An isoleucine sits on a beta strand of our target, a greasy side chain with small alanines and serines nearby and charged arginines and glutamates beyond. The target is a histidine kinase domain-containing protein from the Terrabacteria group, and the binder is a nanobody. Every structure and outcome here is a computed guess, presumably a sensible one, and nothing has been measured.

Target sequence: MEPTLFRIIQEAMNNARKHARAKNVEVAVAFQPHAVSAIVRDDGVGFDVAAAEGRLDSGRHLGMISMRERAELEKGRLEIRSQIGKGTEVRVSFEH

Starting nanobody: EVQLVESGGGLVQAGGSLRLSCVASGITFDGFYNAWYRQPPGNERDWVATIDWDRTSYADSVKGRFTVSRDNAKNTLYLQMNSLEPEDTATYYCWDFTDRIWGQGTLVTVSS

Backbone model:
């Protein structure tokens, strides 16, 4: 579970650098007795998540698929929130 | 200004009920991790309950008695506390993980 969380954080940070041209990236992790949650937030250009999911051959789409698959393998939940001009947040949690 | 403001605390007899509210301003509750914590007198702040999207979890000591819920349209987190016991006496705090903000707390005193 922790290795999977780490890989998701890495991919989100890579997306912030490669696709969003973010100046700042924030990473926070919360450990609970029954769960672990993380958020990766950037101040980059943002994007339309629905449109990006529809473009199967984009690098951004492939990165989103990778993070979702990693979360699903460990029965986690992942959400990507983004809006053009408002940056991107990747939110993930796993239950123990 | 970004704030979480708890309310609904007070004095209640053992076996009674209270409903706590936490209203956010300057930020929005948007479906991610929010939680209630409590600090009994002279003790450390302890986790009570979490709501994370549509999932809820509870500390063993409150499971079955407390219910956390959230109304994103009203920007409010709730804690329904039933069958209160003197050990539930504490200051209850609202927590928002997205912006890492605590409320100021609301005192609950349960008398025997």
């Amino acid at each position: 579970m922790e290795p999977t969380l780490f890989r998701i954080i890495q991919e989100a940070m890579n997306n912030a650098r490669k696709h969003a041209r973010a100046k700042n990236v924030e990473v926070a992790v919360a450990f609970q007795p029954h769960a672990v949650s993380a958020i990766v937030r950037d101040d980059g250009v943002g994007f339309d998540v629905a449109a990006a999911e529809g473009r199967l051959d984009s690098g951004r789409h492939l990165g989103m698929i990778s993070m979702r698959e990693r979360a699903e393998l460990e029965k986690g939940r992942l959400e990507i929130r983004s809006q053009i001009g408002k940056g991107t947040e990747v939110r993930v949690s796993f239950e123990h | 200004e970004v704030q979480l403001v708890e309310s609904g605390g007070g004095l209640v007899q053992a076996g009674g009920s209270l409903r706590l509210s936490c209203v956010a301003s300057g930020i929005t509750f948007d479906g991610f991790y929010n939680a209630w914590y409590r600090q009994p007198p002279g003790n450390e702040r302890d986790w009570v309950a979490t709501i994370d999207w549509d999932r809820t979890s509870y500390a063993d000591s409150v499971k079955g008695r407390f219910t956390v819920s959230r109304d994103n349209a009203k920007n409010t987190l709730y804690l329904q506390m039933n069958s209160l016991e003197p050990e539930d006496t504490a200051t209850y705090y609202c927590w928002d993980f997205t912006d890492r903000i605590w409320g100021q707390g609301t005192l609950v005193t349960v008398s025997s």

Numbering runs sequentially along each chain, without an antibody scheme. Each trial makes one or more swaps in the working design, the best so far. At first that is the starting nanobody, which cannot be placed reliably on the target.

Q: What does D30L/D54P do in the binder's CDR1 and CDR2 loops?

A: The variant is predicted to bind worse. Two negative charges give way to a greasy leucine and a rigid proline, but neither design has a dependable pose, so contacts cannot explain the result. We stay with the start.

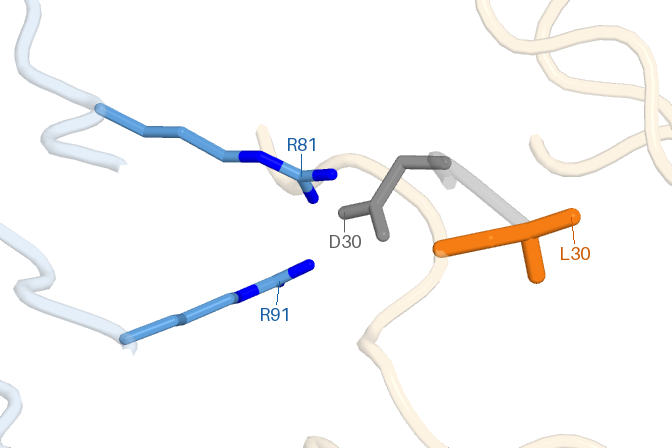
D30L with target R81 and R91, with the old side chain gray, the new one orange and target residues blue, as in all close-ups. Here and below, any dashes link polar atoms that lie close in one sampled model; a bond that most other predictions lack is treated as absent in the text.

Q: How about D52S/F97D, in CDR2 and CDR3?

A: This pair is also predicted to bind worse and is dropped. CDR2 loses a charge while CDR3 trades an aromatic ring for one. The placement remains too uncertain to say which matters.

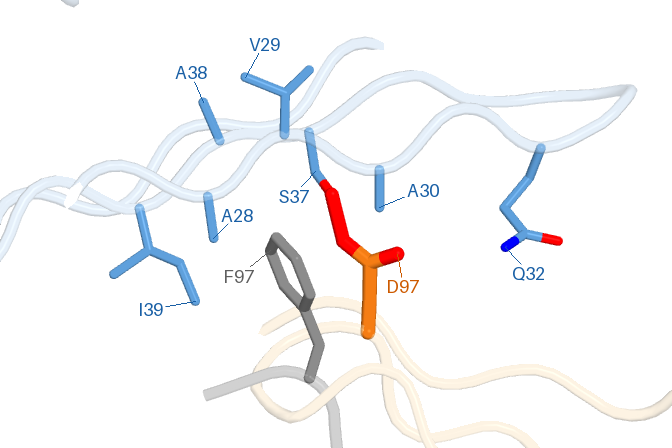
F97D with target A28, A30, S37 and I39.

Q: What comes of W53Y/R55K/R100P?

A: Predicted binding is worse, so the start remains the working design. The CDR2 swaps preserve aromatic character and positive charge, while the CDR3 swap removes a charge and restricts the backbone. Again there are no trustworthy contacts to consult.

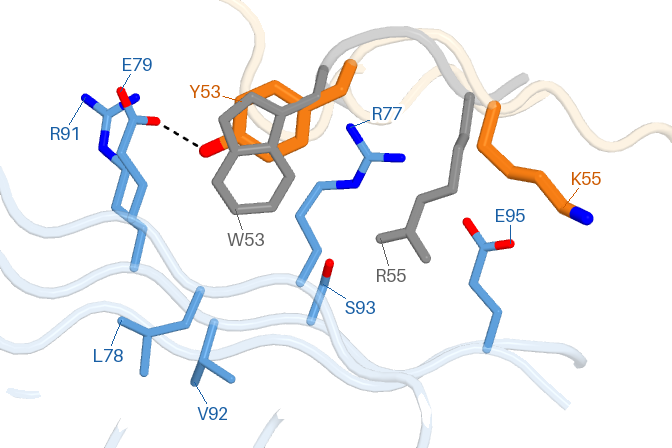
W53Y/R55K with target R77, E79, R91 and E95.

Q: What does Y33L do in CDR1?

A: It is predicted to bind far better and becomes the working design. The nanobody now takes a definite position on the target's strands, although L33 only grazes target A30, Q32 and S37. Such light contact hardly explains the gain. Perhaps the bulkier tyrosine keeps neighbouring binder residues from settling onto the sheet.

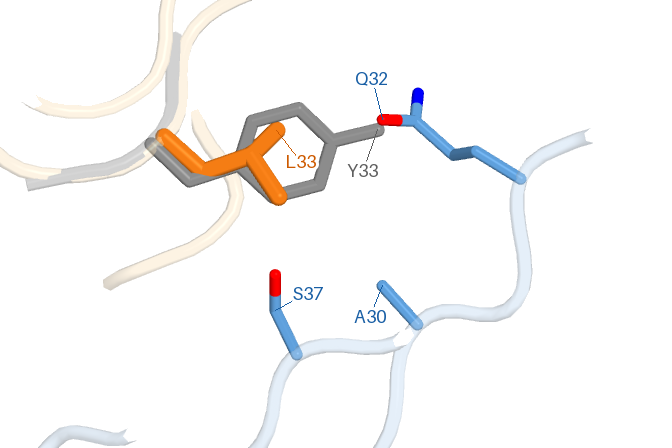
Y33L with target A30, Q32 and S37.

Q: How does R55P/F97L/D99S fare, across CDR2 and CDR3?

A: It is predicted to bind far worse and is discarded. In the working design, R55 forms a salt bridge with target E95, D99 forms one with target R41, and F97 lies across target A28, V29, A30, S37, A38 and I39. A broad ring plausibly suits that low, largely nonpolar patch. With the ring and both charges gone, the pose becomes uncertain, though no single swap can be blamed.

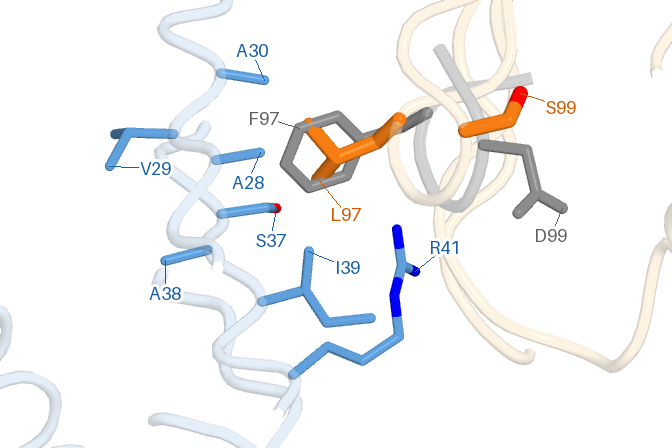
F97L/D99S with target A28, A30, I39 and R41.

Q: And W53F/T98P/D99E, in the same loops?

A: This set is predicted to bind better, and all three swaps carry forward. W53 rests against target R77 and R91 and hydrogen-bonds to E79. F53 gives up that bond but lies against all three, plus target S93. P98 keeps the backbone hydrogen bond to target R41, E99 keeps the salt bridge to it, and binder F32 gains contact with target A38. A better-fitting ring or a stiffer CDR3 could be responsible.

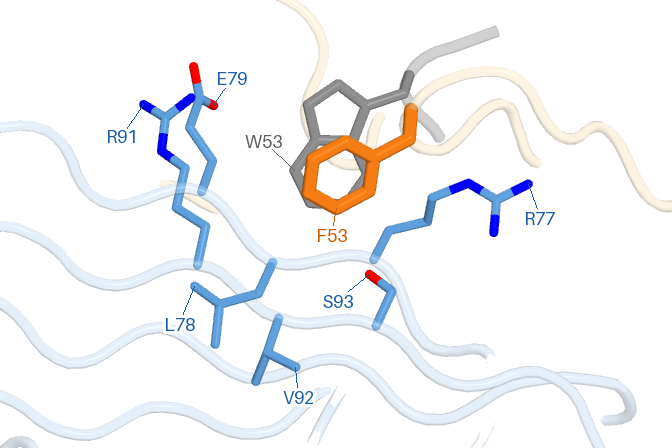
W53F with target R77, E79, R91 and S93.

Q: What happens with F53M/S57R/E99L?

A: The prediction is for worse binding, so the working design stands. M53 touches target R77 and V92 but lacks the ring's contacts with E79, R91 and S93. In CDR3, L99 cannot form the salt bridge to target R41, and P98 loses its bond there too. New contacts, including those of CDR2's R57 with target H34 and E95, apparently fail to compensate.

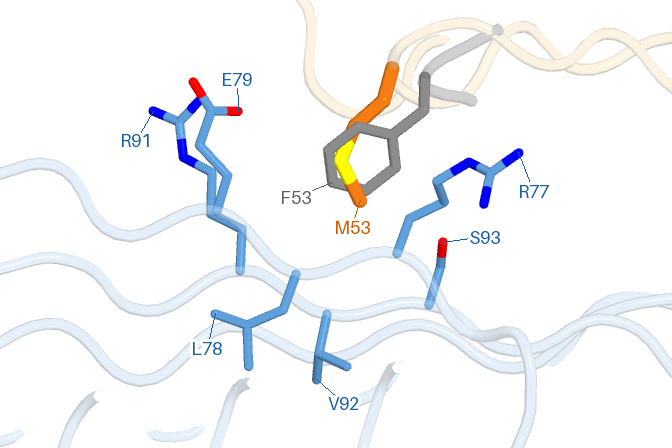
F53M with target R77, E79, R91 and V92.

Q: Where does F32Y/F53L/D54N lead?

A: To far worse predicted binding, and it is set aside. In CDR1, F32 nestles against target S37, A38, I39, R91 and V92, whereas Y32 retains only R91, perhaps because its hydroxyl is unwelcome on the nonpolar patch. In CDR2, L53 covers less of the target than the ring does, and N54 loses the salt bridge to target R77. Any of these could contribute.

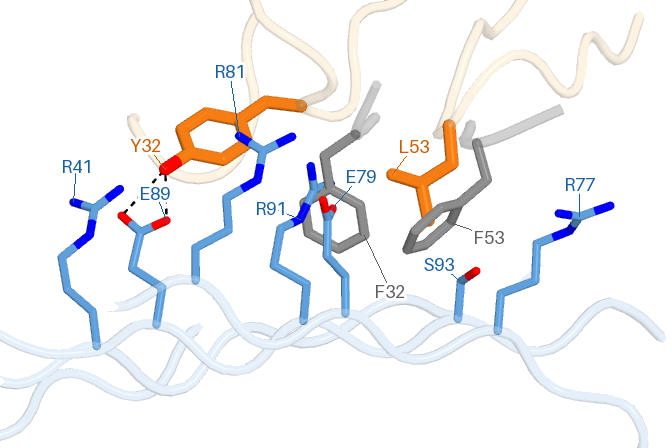
F32Y/F53L with target R77, E79 and R91.

Q: What is the effect of F32L/F97K/R100H?

A: The variant is predicted to bind far worse and goes no further. It removes both rings that meet target I39, puts a charge where F97 covers the alanines, and gives up the salt bridge from CDR3's R100 to target E26. No reliable pose remains. Losing the nonpolar centre is a likely cause, though it is not isolated here.

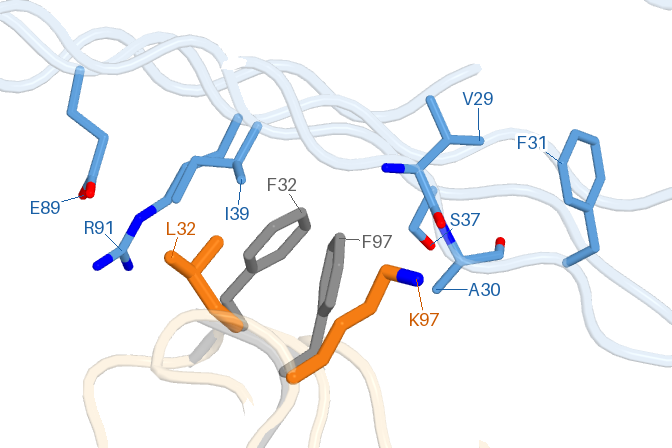
F97K/F32L laid onto the earlier design's pose, with target A30, S37, I39 and R91.

Q: What about R55H alone, in CDR2?

A: Predicted binding is about the same, and R55 stays. Histidine still touches target R77 and E95, with a hydrogen bond to E95 replacing the salt bridge. It also takes a positive charge away from target R77, so loss and relief may cancel.

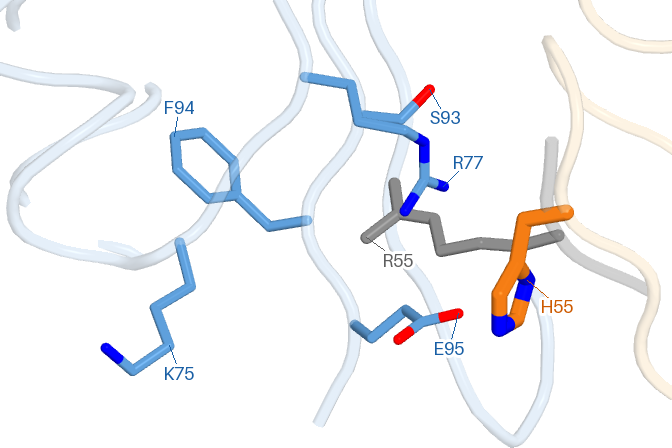
R55H with target R77 and E95.

Q: How does N34E/D52L turn out?

A: It is predicted to bind better, and both swaps join the working design. Position 34, in CDR1, makes no consistent target contact before or after. In CDR2, D52 hydrogen-bonds to target S37 and S93, while L52 leans on S93 and E95. Removing an acid near target E95 may help, even as binder F32 and F53 shed some contacts. An indirect contribution from E34 is also possible.

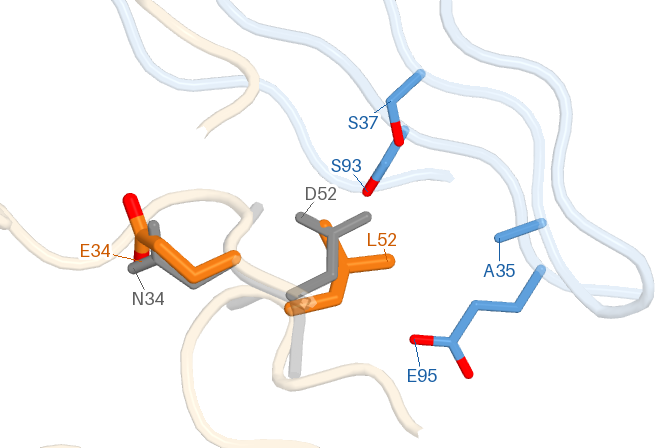
D52L/N34E with target A35, S37, S93 and E95.

Q: What does R55N/T56P/Y58H do within CDR2?

A: It leaves predicted binding essentially unchanged and is not adopted. N55 only brushes target E95, without the salt bridge. Position 56 stays clear of the target, and H58 loses a faint contact with target H34. This stretch seems to bear little load.

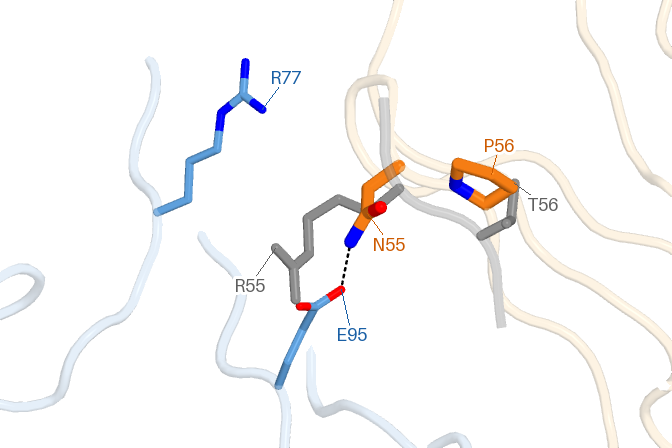
R55N/T56P with target R77 and E95.

Q: And D54S/R55N/Y58H?

A: This too is predicted to bind about as well as the working design, which stays. S54 replaces the salt bridge to target R77 with a hydrogen bond, N55 skims target E95, and position 58 keeps its light touch on target H34. Binder F32 regains target V92. Neutral polar groups appear adequate at this edge.

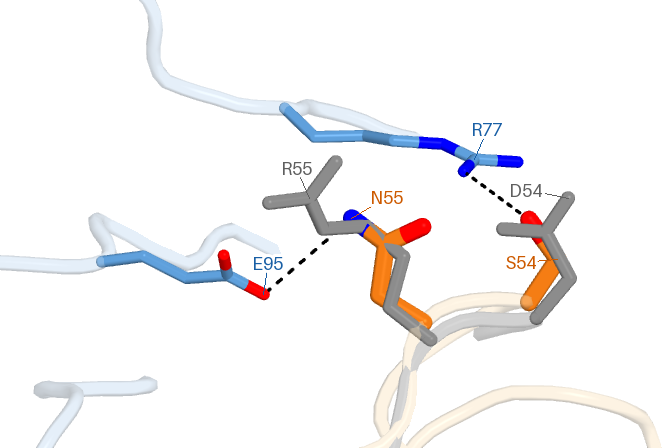
R55N/D54S with target R77 and E95.

Q: What does R55N do by itself?

A: Predicted binding holds level, and the swap is left out. N55 hydrogen-bonds to target E95 in place of the salt bridge. Together with R55H, this suggests that the charge is dispensable, as it often is where water competes for an ion pair.

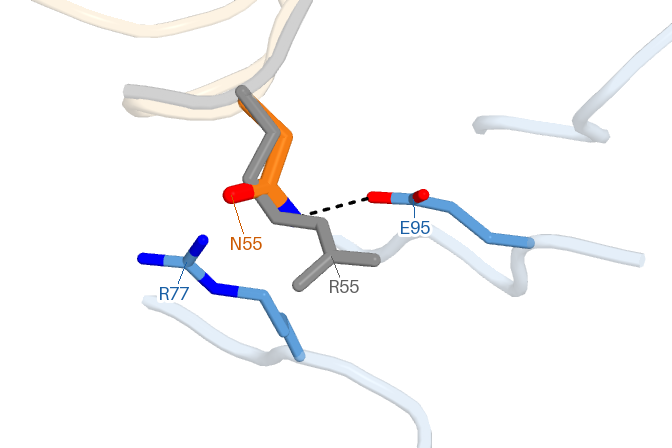
R55N with target R77 and E95.

Q: What follows from F32V/E99K, in CDR1 and CDR3?

A: Far worse binding is predicted, and the pair is rejected. The nanobody no longer has a clear placement. Valine may be too short to replace F32 against target S37, I39 and R91, while lysine puts a positive charge where E99 pairs with target R41. Either could do the damage.

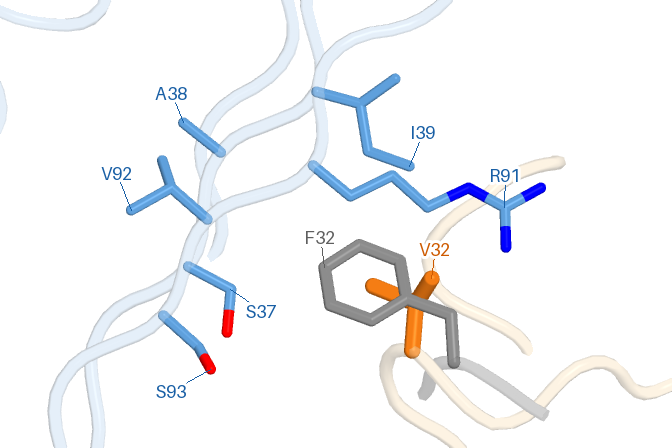
F32V with target S37, I39 and R91.

Q: How does Y58H fare alone?

A: It makes no real difference to predicted binding, so Y58 remains. Both rings merely graze target H34, as one would expect of a CDR2 position on the fringe of the interface.

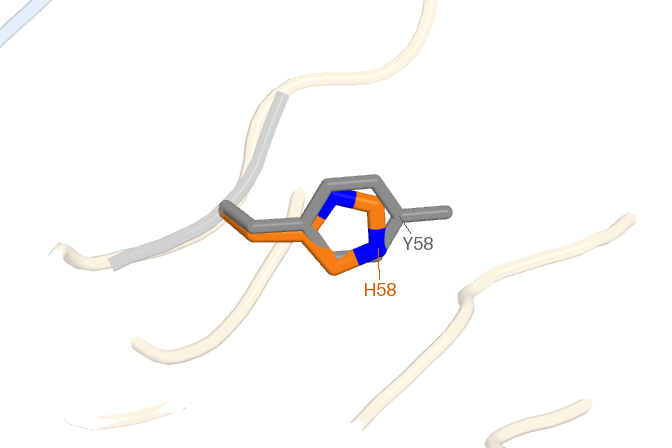
Y58H, with no target residue close enough to be drawn.

Q: What comes of F32V/T50N/R55Y?

A: The trio is predicted to bind far worse and is dropped. The pose turns uncertain after the loss of F32's ring, R55's salt bridge and CDR2's T50, which hydrogen-bonds to target Q32. Position 55 tolerates other swaps, while every variant lacking F32 fares badly. That casts suspicion on F32V, although it is never tested alone.

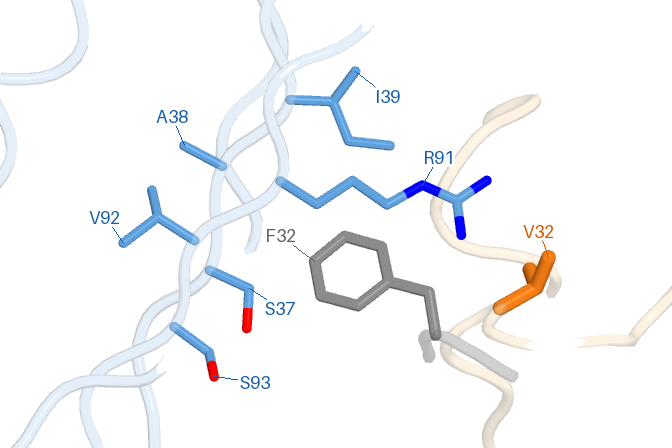
F32V laid onto the earlier design's pose, with target S37, I39 and R91.

Q: What happens with T50L/R100Q, in CDR2 and CDR3?

A: Predicted binding is far worse, and neither swap is kept. L50 still touches target Q32, but its side chain cannot hydrogen-bond. Q100 loses the salt bridge to target E26 and scarcely reaches A28. Binder F32 also lets go of target I39, and binder W95 of target A30, so one or both polar links may help seat the nonpolar centre.

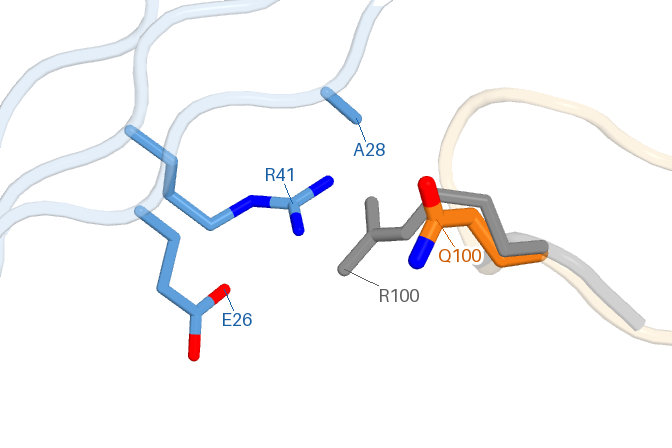
R100Q with target E26, A28 and R41.

The best design overall carries Y33L/N34E/D52L/W53F/T98P/D99E. It is predicted to bind far better than the start, with moderate confidence in the modelled interface.

Final nanobody: EVQLVESGGGLVQAGGSLRLSCVASGITFDGFLEAWYRQPPGNERDWVATILFDRTSYADSVKGRFTVSRDNAKNTLYLQMNSLEPEDTATYYCWDFPERIWGQGTLVTVSS

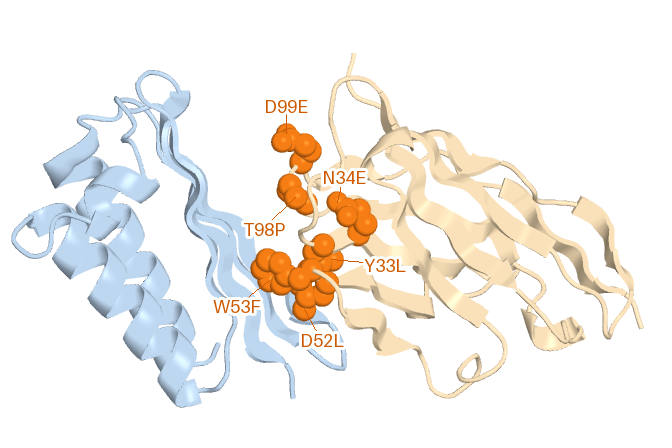
The whole final complex, with the target pale blue, the binder pale orange and side chains that differ from the start as orange spheres.

For this target, the predictions favor aromatic rings around I39: binder F97 over the alanine-rich patch, F32 reaching toward target R91, and W95 against target A30. Beside them, leucine is preferred to tyrosine at binder position 33, the only gain traced to a single swap. In CDR2, F53 against target R77 and E79 and L52 against target S93 and E95 both belong to improving combinations.

Around that centre, the favored design supplies polar partners: an acid at 99 and the backbone at 98 for target R41, arginine at 100 for target E26, and threonine at 50 for target Q32. The final model also pairs binder D30 with target R81 and R91, while framework Y37 bonds to target Q32 and W47 rests on target P33 and H34. Binder positions 54 to 56 and 58 look more forgiving.

The predictions argue against replacing the phenylalanines at 32 and 97, giving up the ring at 53, removing or reversing the charge at 99, and changing T50 and R100 together. Those warnings all come from combined swaps, so they are firmer for the groups than for any one residue.